# Nanobody design review: a bacterial four-helix bundle copper-binding protein

The target is a bacterial four-helix bundle copper-binding protein: MPISTNATAALQACIDACNACMQACEECYTACLNEPDVEARIQCIRVLRDCADICSLSSQYMSRNSQFSAQLCANCATICDACAAECAKMKDTHCQKCADMCRKCADECRKMASQTQAAK

The starting nanobody, numbered sequentially along its chain: QVQLVESGGGMVQPGGSLRLSCAASGFTFKDYFMSWVRRAPGKGPEWVSVITDHSNYTSYADSVEGRFTISRDNAKNTLYLQMNSLKPEDTALYYCAREDYDEGGGGYPYWGQGTQVTVSS

The two are predicted to dock like this:
């Protein structure tokens, strides 16, 4: 829950998407480790970890209004897309839900990355 | 309606190359991840490759990594698979598939009719 009333709707939407995606990636990571076919999931598991990390960091940067938020969000979008692609290969429910969350987060991050930051 | 039409298959000798195409219509192609899936004689579907909607990430099955290259042209609504160093084990019917995410309904609800690739000496 945000405590600031000054974030734009677009900034807040991206923060919310990154927080949700981070949690989804952590949950999916844990679920994948418990699957009988874990050896087939190694790339998915590696990317899930990277995705959770970048989403958490992106949320932190945007929450502080960092001058580097747009650049970080560009990288976040790429990693979220990779995570969505790897999770989509796994046909269980937790991977499919995580892939959907990552695609939505990547879309928000691309919007943030492509915006011209307003001068203050 | 969603339509996916594969083409470019054929007969080639081991070590040869083919380039598959998939023409997409009936949906906003640029908004979807796309995959190639193949079905060898007597076998179930095997995932081959995926490409993201912005082409910023691709992934391949271990059996084709380094030999196949997935690509797309969003302006032409077309998906491609460049297949090099073909092996007899690559003989299969190749399908273009749209990646859909749906609760309880994951998988590939939209497939083309496929294009046959046969690798034999």

All structures and binding changes here are computed predictions, not measurements.

## The CDR loops around target Ala85 and Arg103

The first variant changes binder valine 50 to glutamate and tyrosine 101 to phenylalanine. Val50 rests on target Ala85, and Tyr101 lies against target Ala88, Ala99, Asp100 and Arg103. The pair makes predicted binding weaker than in the starting design, which remains the parent. No reliable pose emerges. Burying a charge against alanine could be costly, but this variant alone cannot separate the edits.

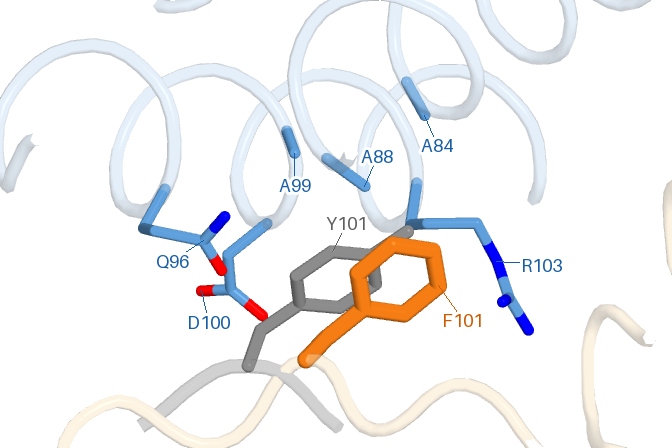
Tyrosine 101 to phenylalanine, with the old side chain gray, the new one orange, and target residues including Ala88, Ala99 and Arg103 blue. Here and below, any dashes link polar atoms that lie close in one sampled model; only those that persist from model to model count as bonds in the text.

Binder aspartate 31 to leucine alters a CDR1 residue whose backbone hydrogen-bonds to target Arg103. The model says this weakens the interface, and it cannot place the binder with confidence. Leucine has the same backbone groups, so the loss may involve the acid's attraction to the arginine or the loop's shape.

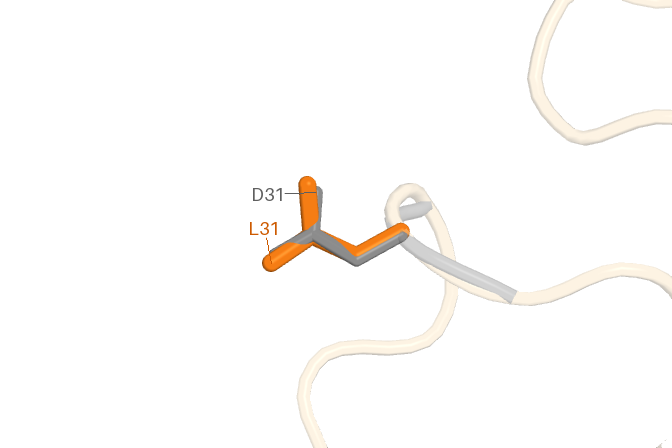
Aspartate 31 to leucine, with the variant laid onto the parent's pose.

Tyrosine 101 to phenylalanine now comes alone, removing the hydroxyl from the binder ring beside target Ala88, Ala99, Asp100 and Arg103. This binder is a stronger predicted hit and becomes the parent. Phe101 keeps all four neighbors, suggesting that the alanine-lined patch prefers a less polar ring. The result also implicates Glu50 in the first variant's loss.

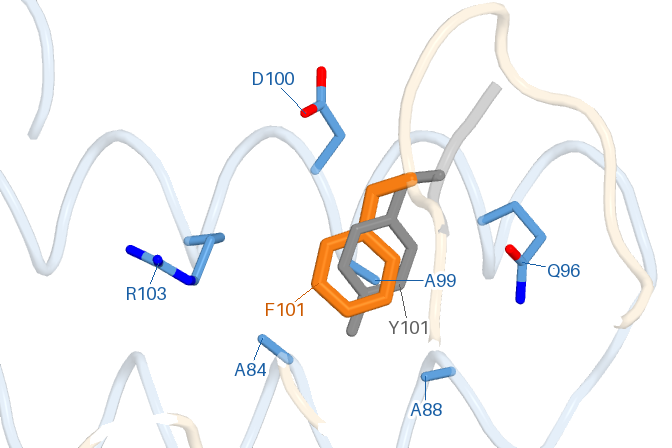
Tyrosine 101 to phenylalanine among target Ala88, Ala99, Asp100 and Arg103.

The next variant changes binder aspartate 53 to glutamine and phenylalanine 101 to aspartate. Asp53 forms a salt bridge with target Arg103 but sits near the like charges of target Asp81 and Asp107, while Phe101 covers the alanine patch. Following these edits, the target is expected to be bound far worse than by the parent. There is no dependable pose. An acid beside target Asp100 and the loss of the salt bridge are both plausible causes.

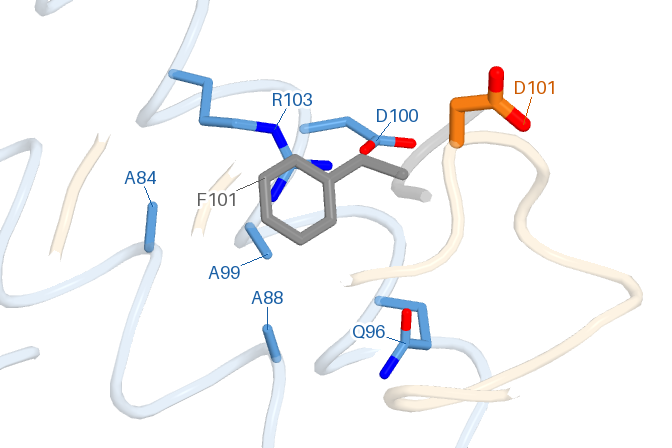
Phenylalanine 101 to aspartate near target Ala88, Ala99, Asp100 and Arg103.

Phenylalanine 33 to histidine and phenylalanine 101 to serine replace two binder rings. Phe33 touches target Asp81, Ala84, Ala85 and Arg103, adjoining the patch under Phe101. Applied to the parent, the pair strongly disfavors modelled binding. The binder's placement is uncertain, but polar replacements probably cover these alanines poorly.

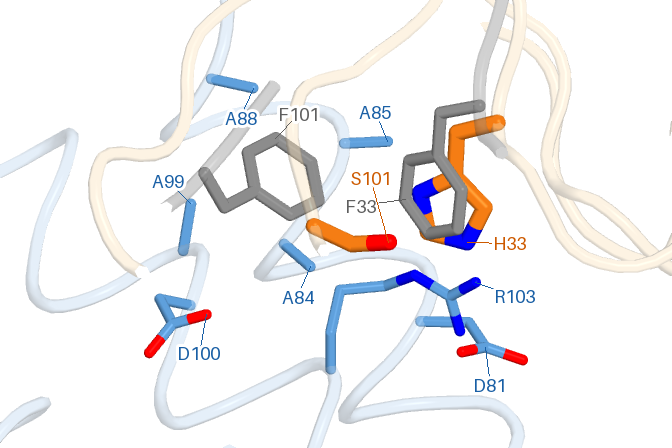
Phenylalanine 33 to histidine and phenylalanine 101 to serine, with target Ala84, Ala85, Ala88 and Arg103.

## CDR3 beside target Gln96

Binder aspartate 102 to glycine removes a side chain with no consistent target contact. Here the edit keeps predicted binding about steady, and it is not carried forward. The Gly102 backbone hydrogen-bonds to target Gln96, while binder Asp31 loses its bond to target Arg103, so gain and loss may cancel.

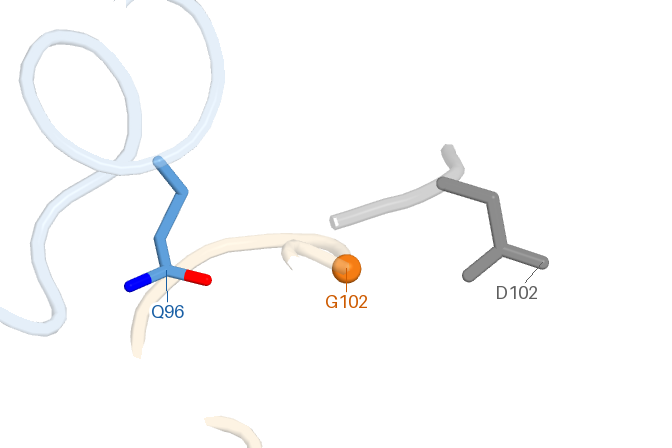
Aspartate 102 to glycine beside target Gln96, with the parent laid onto the new pose.

Binder glycine 105 to leucine adds bulk where the loop only grazes target Gln96. It makes computed binding essentially no different, and the parent stays. Leu105 finds no lasting partner, which suggests it adds little buried surface.

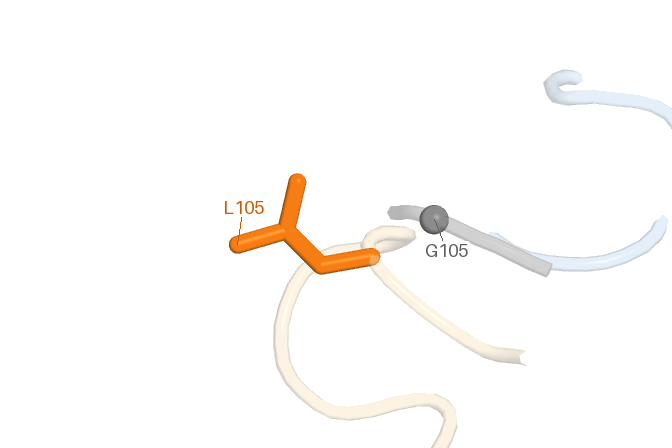
Glycine 105 to leucine, with no target residue near enough to draw.

## CDR1 and CDR2 along target Asp81 to Glu86

Binder tyrosine 57 to lysine replaces a ring that lies over target Ala82, Ala85 and Glu86 and hydrogen-bonds to that glutamate. The model says this greatly weakens the interface, leaving no trustworthy pose. Although lysine complements the glutamate's charge, it probably cannot replace the ring's broad packing.

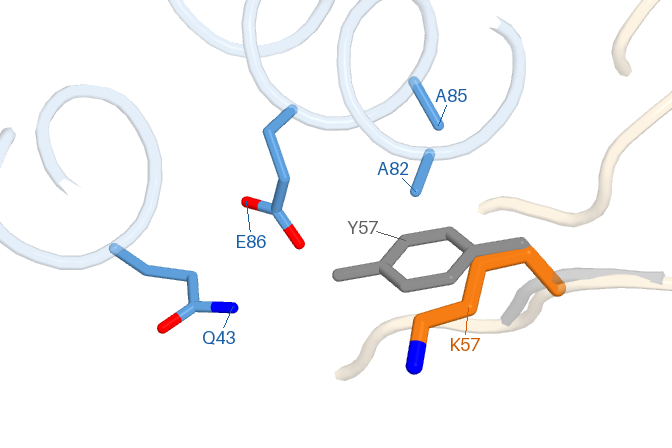
Tyrosine 57 to lysine, laid onto the parent's pose beside target Gln43, Ala82, Ala85 and Glu86.

Binder phenylalanine 33 to tryptophan comes with serine 55 to glycine. Phe33 sits against target Asp81, Ala84, Ala85 and Arg103, whereas Ser55 has no regular contact. This binder is a far weaker predicted hit than the parent and has no settled pose. The larger ring may not fit, or glycine may loosen CDR2.

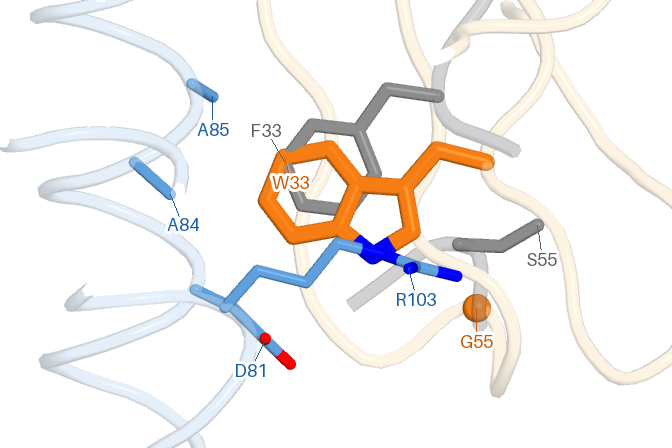
Phenylalanine 33 to tryptophan and serine 55 to glycine, with target Asp81, Ala84, Ala85 and Arg103.

Binder phenylalanine 33 to asparagine removes the same ring, and serine 59 to isoleucine removes a hydrogen-bond partner of target Glu86. Following both edits, the target is expected to be bound much worse than by the parent. No convincing pose remains, and lost packing, the lost bond or both could be responsible.

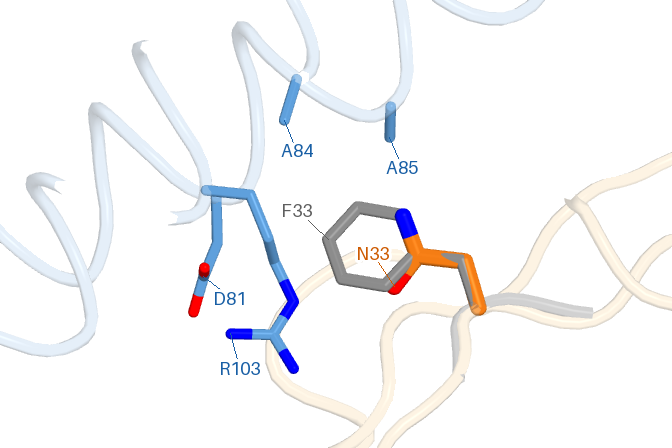
Phenylalanine 33 to asparagine, laid onto the parent's pose near target Asp81, Ala84, Ala85 and Arg103.

## The CDR3 backbone and neighboring loops

Binder proline 109 to histidine changes a CDR3 residue with no stable target contact. Applied to the parent, it favors predicted binding and is carried forward. His109 makes no steady contact either, but binder Asp102 gains a backbone hydrogen bond to target Gln96, binder Glu103 settles against target Lys97, and binder Gly106 bonds backbone to backbone with target Lys91. Replacing proline may let the loop rearrange.

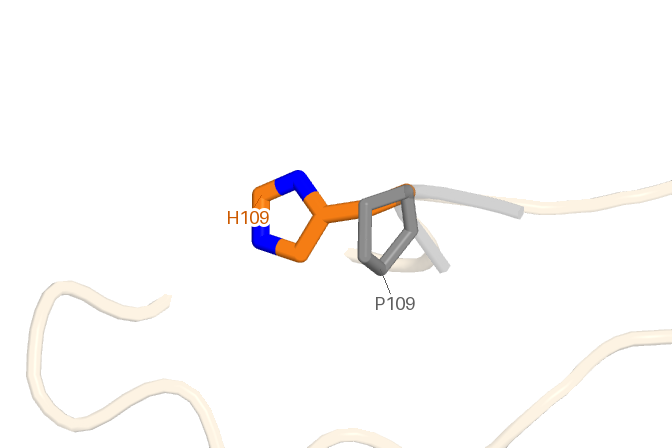
Proline 109 to histidine, with no target residue within drawing range.

Binder aspartate 102 to glycine returns, now in a parent where its backbone bonds to target Gln96. Here the edit lowers modelled binding and is set aside. Gly102 only brushes Gln96 and binder Glu103 leaves target Lys97, although binder Phe33 gains contact with target Asp81. Since this edit is neutral in the earlier parent, its effect seems to depend on the surrounding loop.

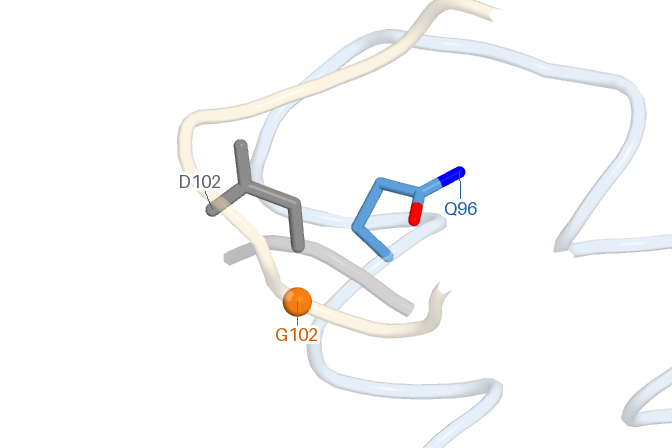
Aspartate 102 to glycine next to target Gln96.

Aspartate 31 to glycine and threonine 52 to alanine shorten two binder residues. Asp31 bonds through its backbone to target Arg103, and Thr52 leans on target Asp81. The edits make predicted binding far weaker, with no reliable pose. A looser CDR1 or reduced CDR2 packing could explain it.

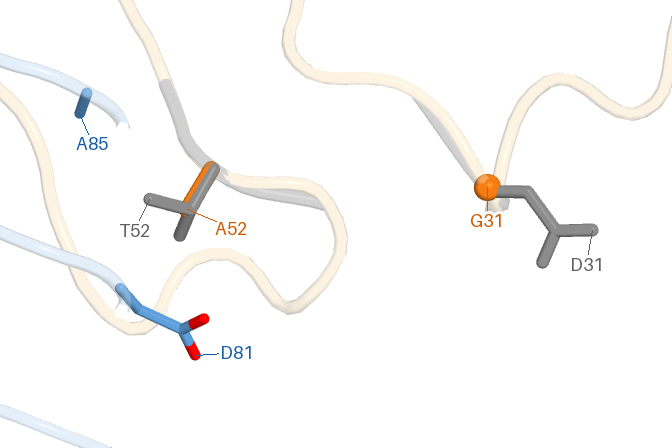
Threonine 52 to alanine and aspartate 31 to glycine, laid onto the parent's pose with target Asp81 and Ala85.

Binder phenylalanine 101 to leucine and aspartate 102 to phenylalanine alter the ring on the alanine patch and its neighbor, which bonds to target Gln96. The model says the pair sharply weakens the interface and offers no firm placement. Leucine may be a poor substitute for a flat ring, or Phe102 may distort the loop.

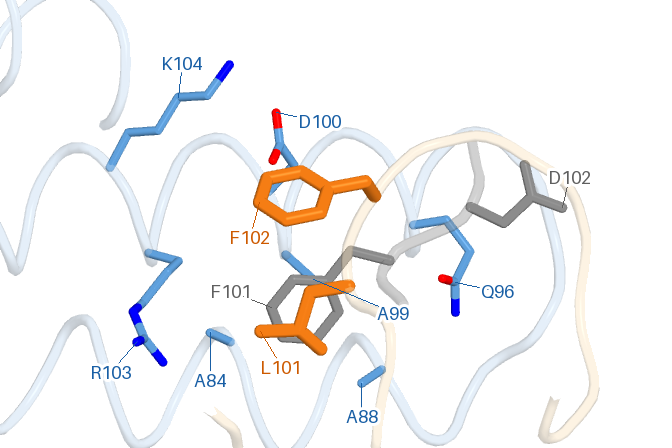
Phenylalanine 101 to leucine and aspartate 102 to phenylalanine, near target Ala88, Gln96, Asp100 and Arg103.

Binder threonine 52 to arginine accompanies glycine 106 to glutamine. Thr52 touches target Asp81, and Gly106 bonds to the backbone of target Lys91. This binder is a much weaker predicted hit than the parent, and its pose is unresolved. Arginine may be too bulky despite its complementary charge, or glutamine may disturb a turn that needs glycine.

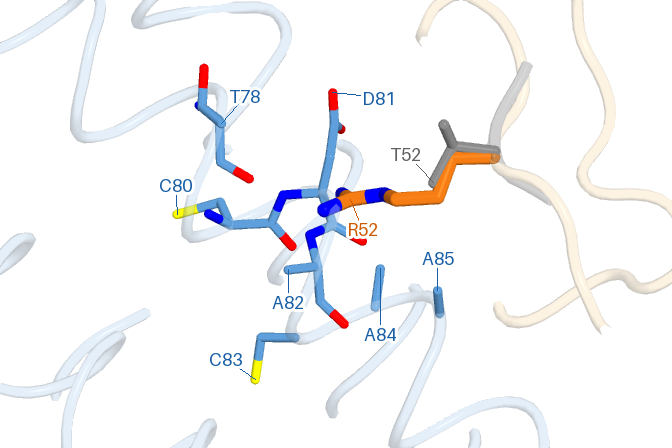
Threonine 52 to arginine, laid onto the parent's pose near target Thr78, Asp81, Ala82 and Ala85.

## CDR3 around target Ala88 and Lys91

Binder glutamate 99 to isoleucine is paired with aspartate 102 to glycine. Glu99 forms a salt bridge with target Lys91, and the Asp102 backbone bonds to target Gln96. Following these edits, the target is expected to be bound better, and the variant becomes the parent.

Ile99 lightly touches target Ala88, and the Gly102 backbone bonds to target Asp100. Binder Phe33 and Phe101 gain packing against target Asp81 and Ala84, respectively. Meanwhile, binder Glu103 leaves target Lys97, and binder Gly106 and Tyr108 lose their contacts with target Lys91. Because Gly102 alone is unfavorable in the same parent, Ile99 appears to tip the balance, perhaps by reseating the loop with the glycine's help.

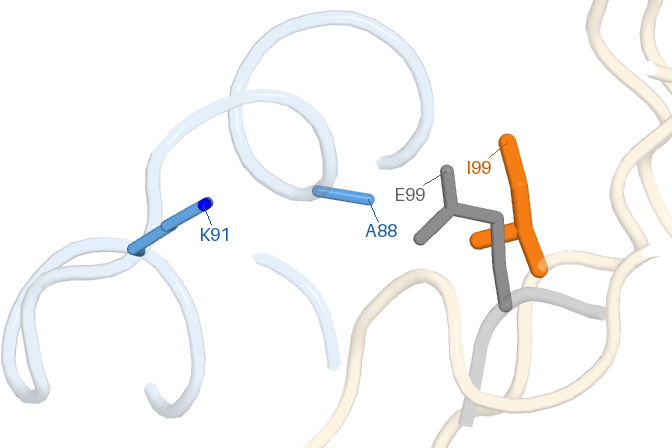
Glutamate 99 to isoleucine beside target Ala88 and Lys91.

Binder glutamate 103 to tyrosine comes with tyrosine 108 to glutamate. In this parent, Glu103 has no persistent contact and Tyr108 rests against target Lys89. Here the pair raises predicted binding, and both edits are kept. Glu108 forms a salt bridge with target Lys91, while Tyr103 finds no steady partner. Binder Asp31 loses its bond to target Arg103, and binder Phe101 its contact with target Asp100. The new charge pair is a plausible source of the gain, though neither edit is tested alone.

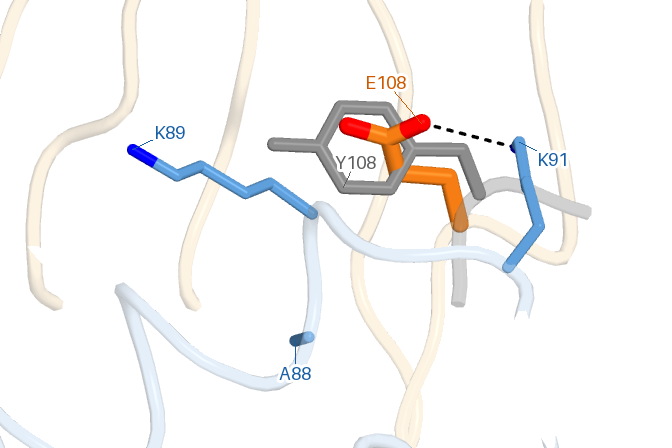
Tyrosine 108 to glutamate near target Ala88, Lys89 and Lys91.

## The whole interface

This last variant is the best overall. It is predicted to bind far better than the starting design, with moderate confidence in its interface. It carries Ile99, Phe101, Gly102, Tyr103, Glu108 and His109, all in CDR3.

Final sequence: QVQLVESGGGMVQPGGSLRLSCAASGFTFKDYFMSWVRRAPGKGPEWVSVITDHSNYTSYADSVEGRFTISRDNAKNTLYLQMNSLKPEDTALYYCARIDFGYGGGGEHYWGQGTQVTVSS

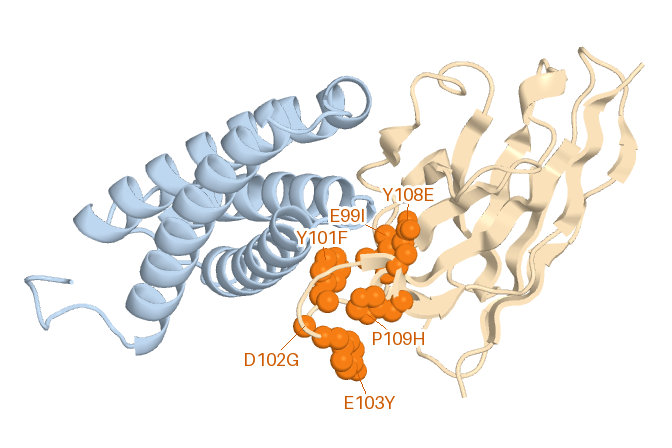
The final complex, with the target pale blue, the binder pale orange and side chains that differ from the start as orange spheres.

The predictions favor nonpolar cover for the target's helical alanines. Binder Phe33 and Val50 cover target Ala85, binder Phe101 covers target Ala84 and Ala99, and binder Ile99 meets target Ala88.

Around that center, they favor well-placed polar partners. Binder Tyr57 and Ser59 hydrogen-bond to target Glu86, with Tyr57 also reaching target Gln43. Binder Asp53 and Glu108 pair with target Arg103 and Lys91, respectively. The compact binder Thr52 fits against target Asp81, and framework Trp47 against target Lys89. Binder Gly102, Gly105 and Gly106 offer backbone hydrogen bonds to target Asp100, and Gly106 also to target Gln96.

The predictions disfavor leucine at binder position 31, lysine at 57 and, by inference, glutamate at 50. Replacing Phe33 or Thr52, or removing the ring at 101, also looks risky, although that evidence comes only from paired edits. Opposite charge alone does not appear to justify giving up good packing, and CDR3 edits are worth reassessing whenever the surrounding loop changes.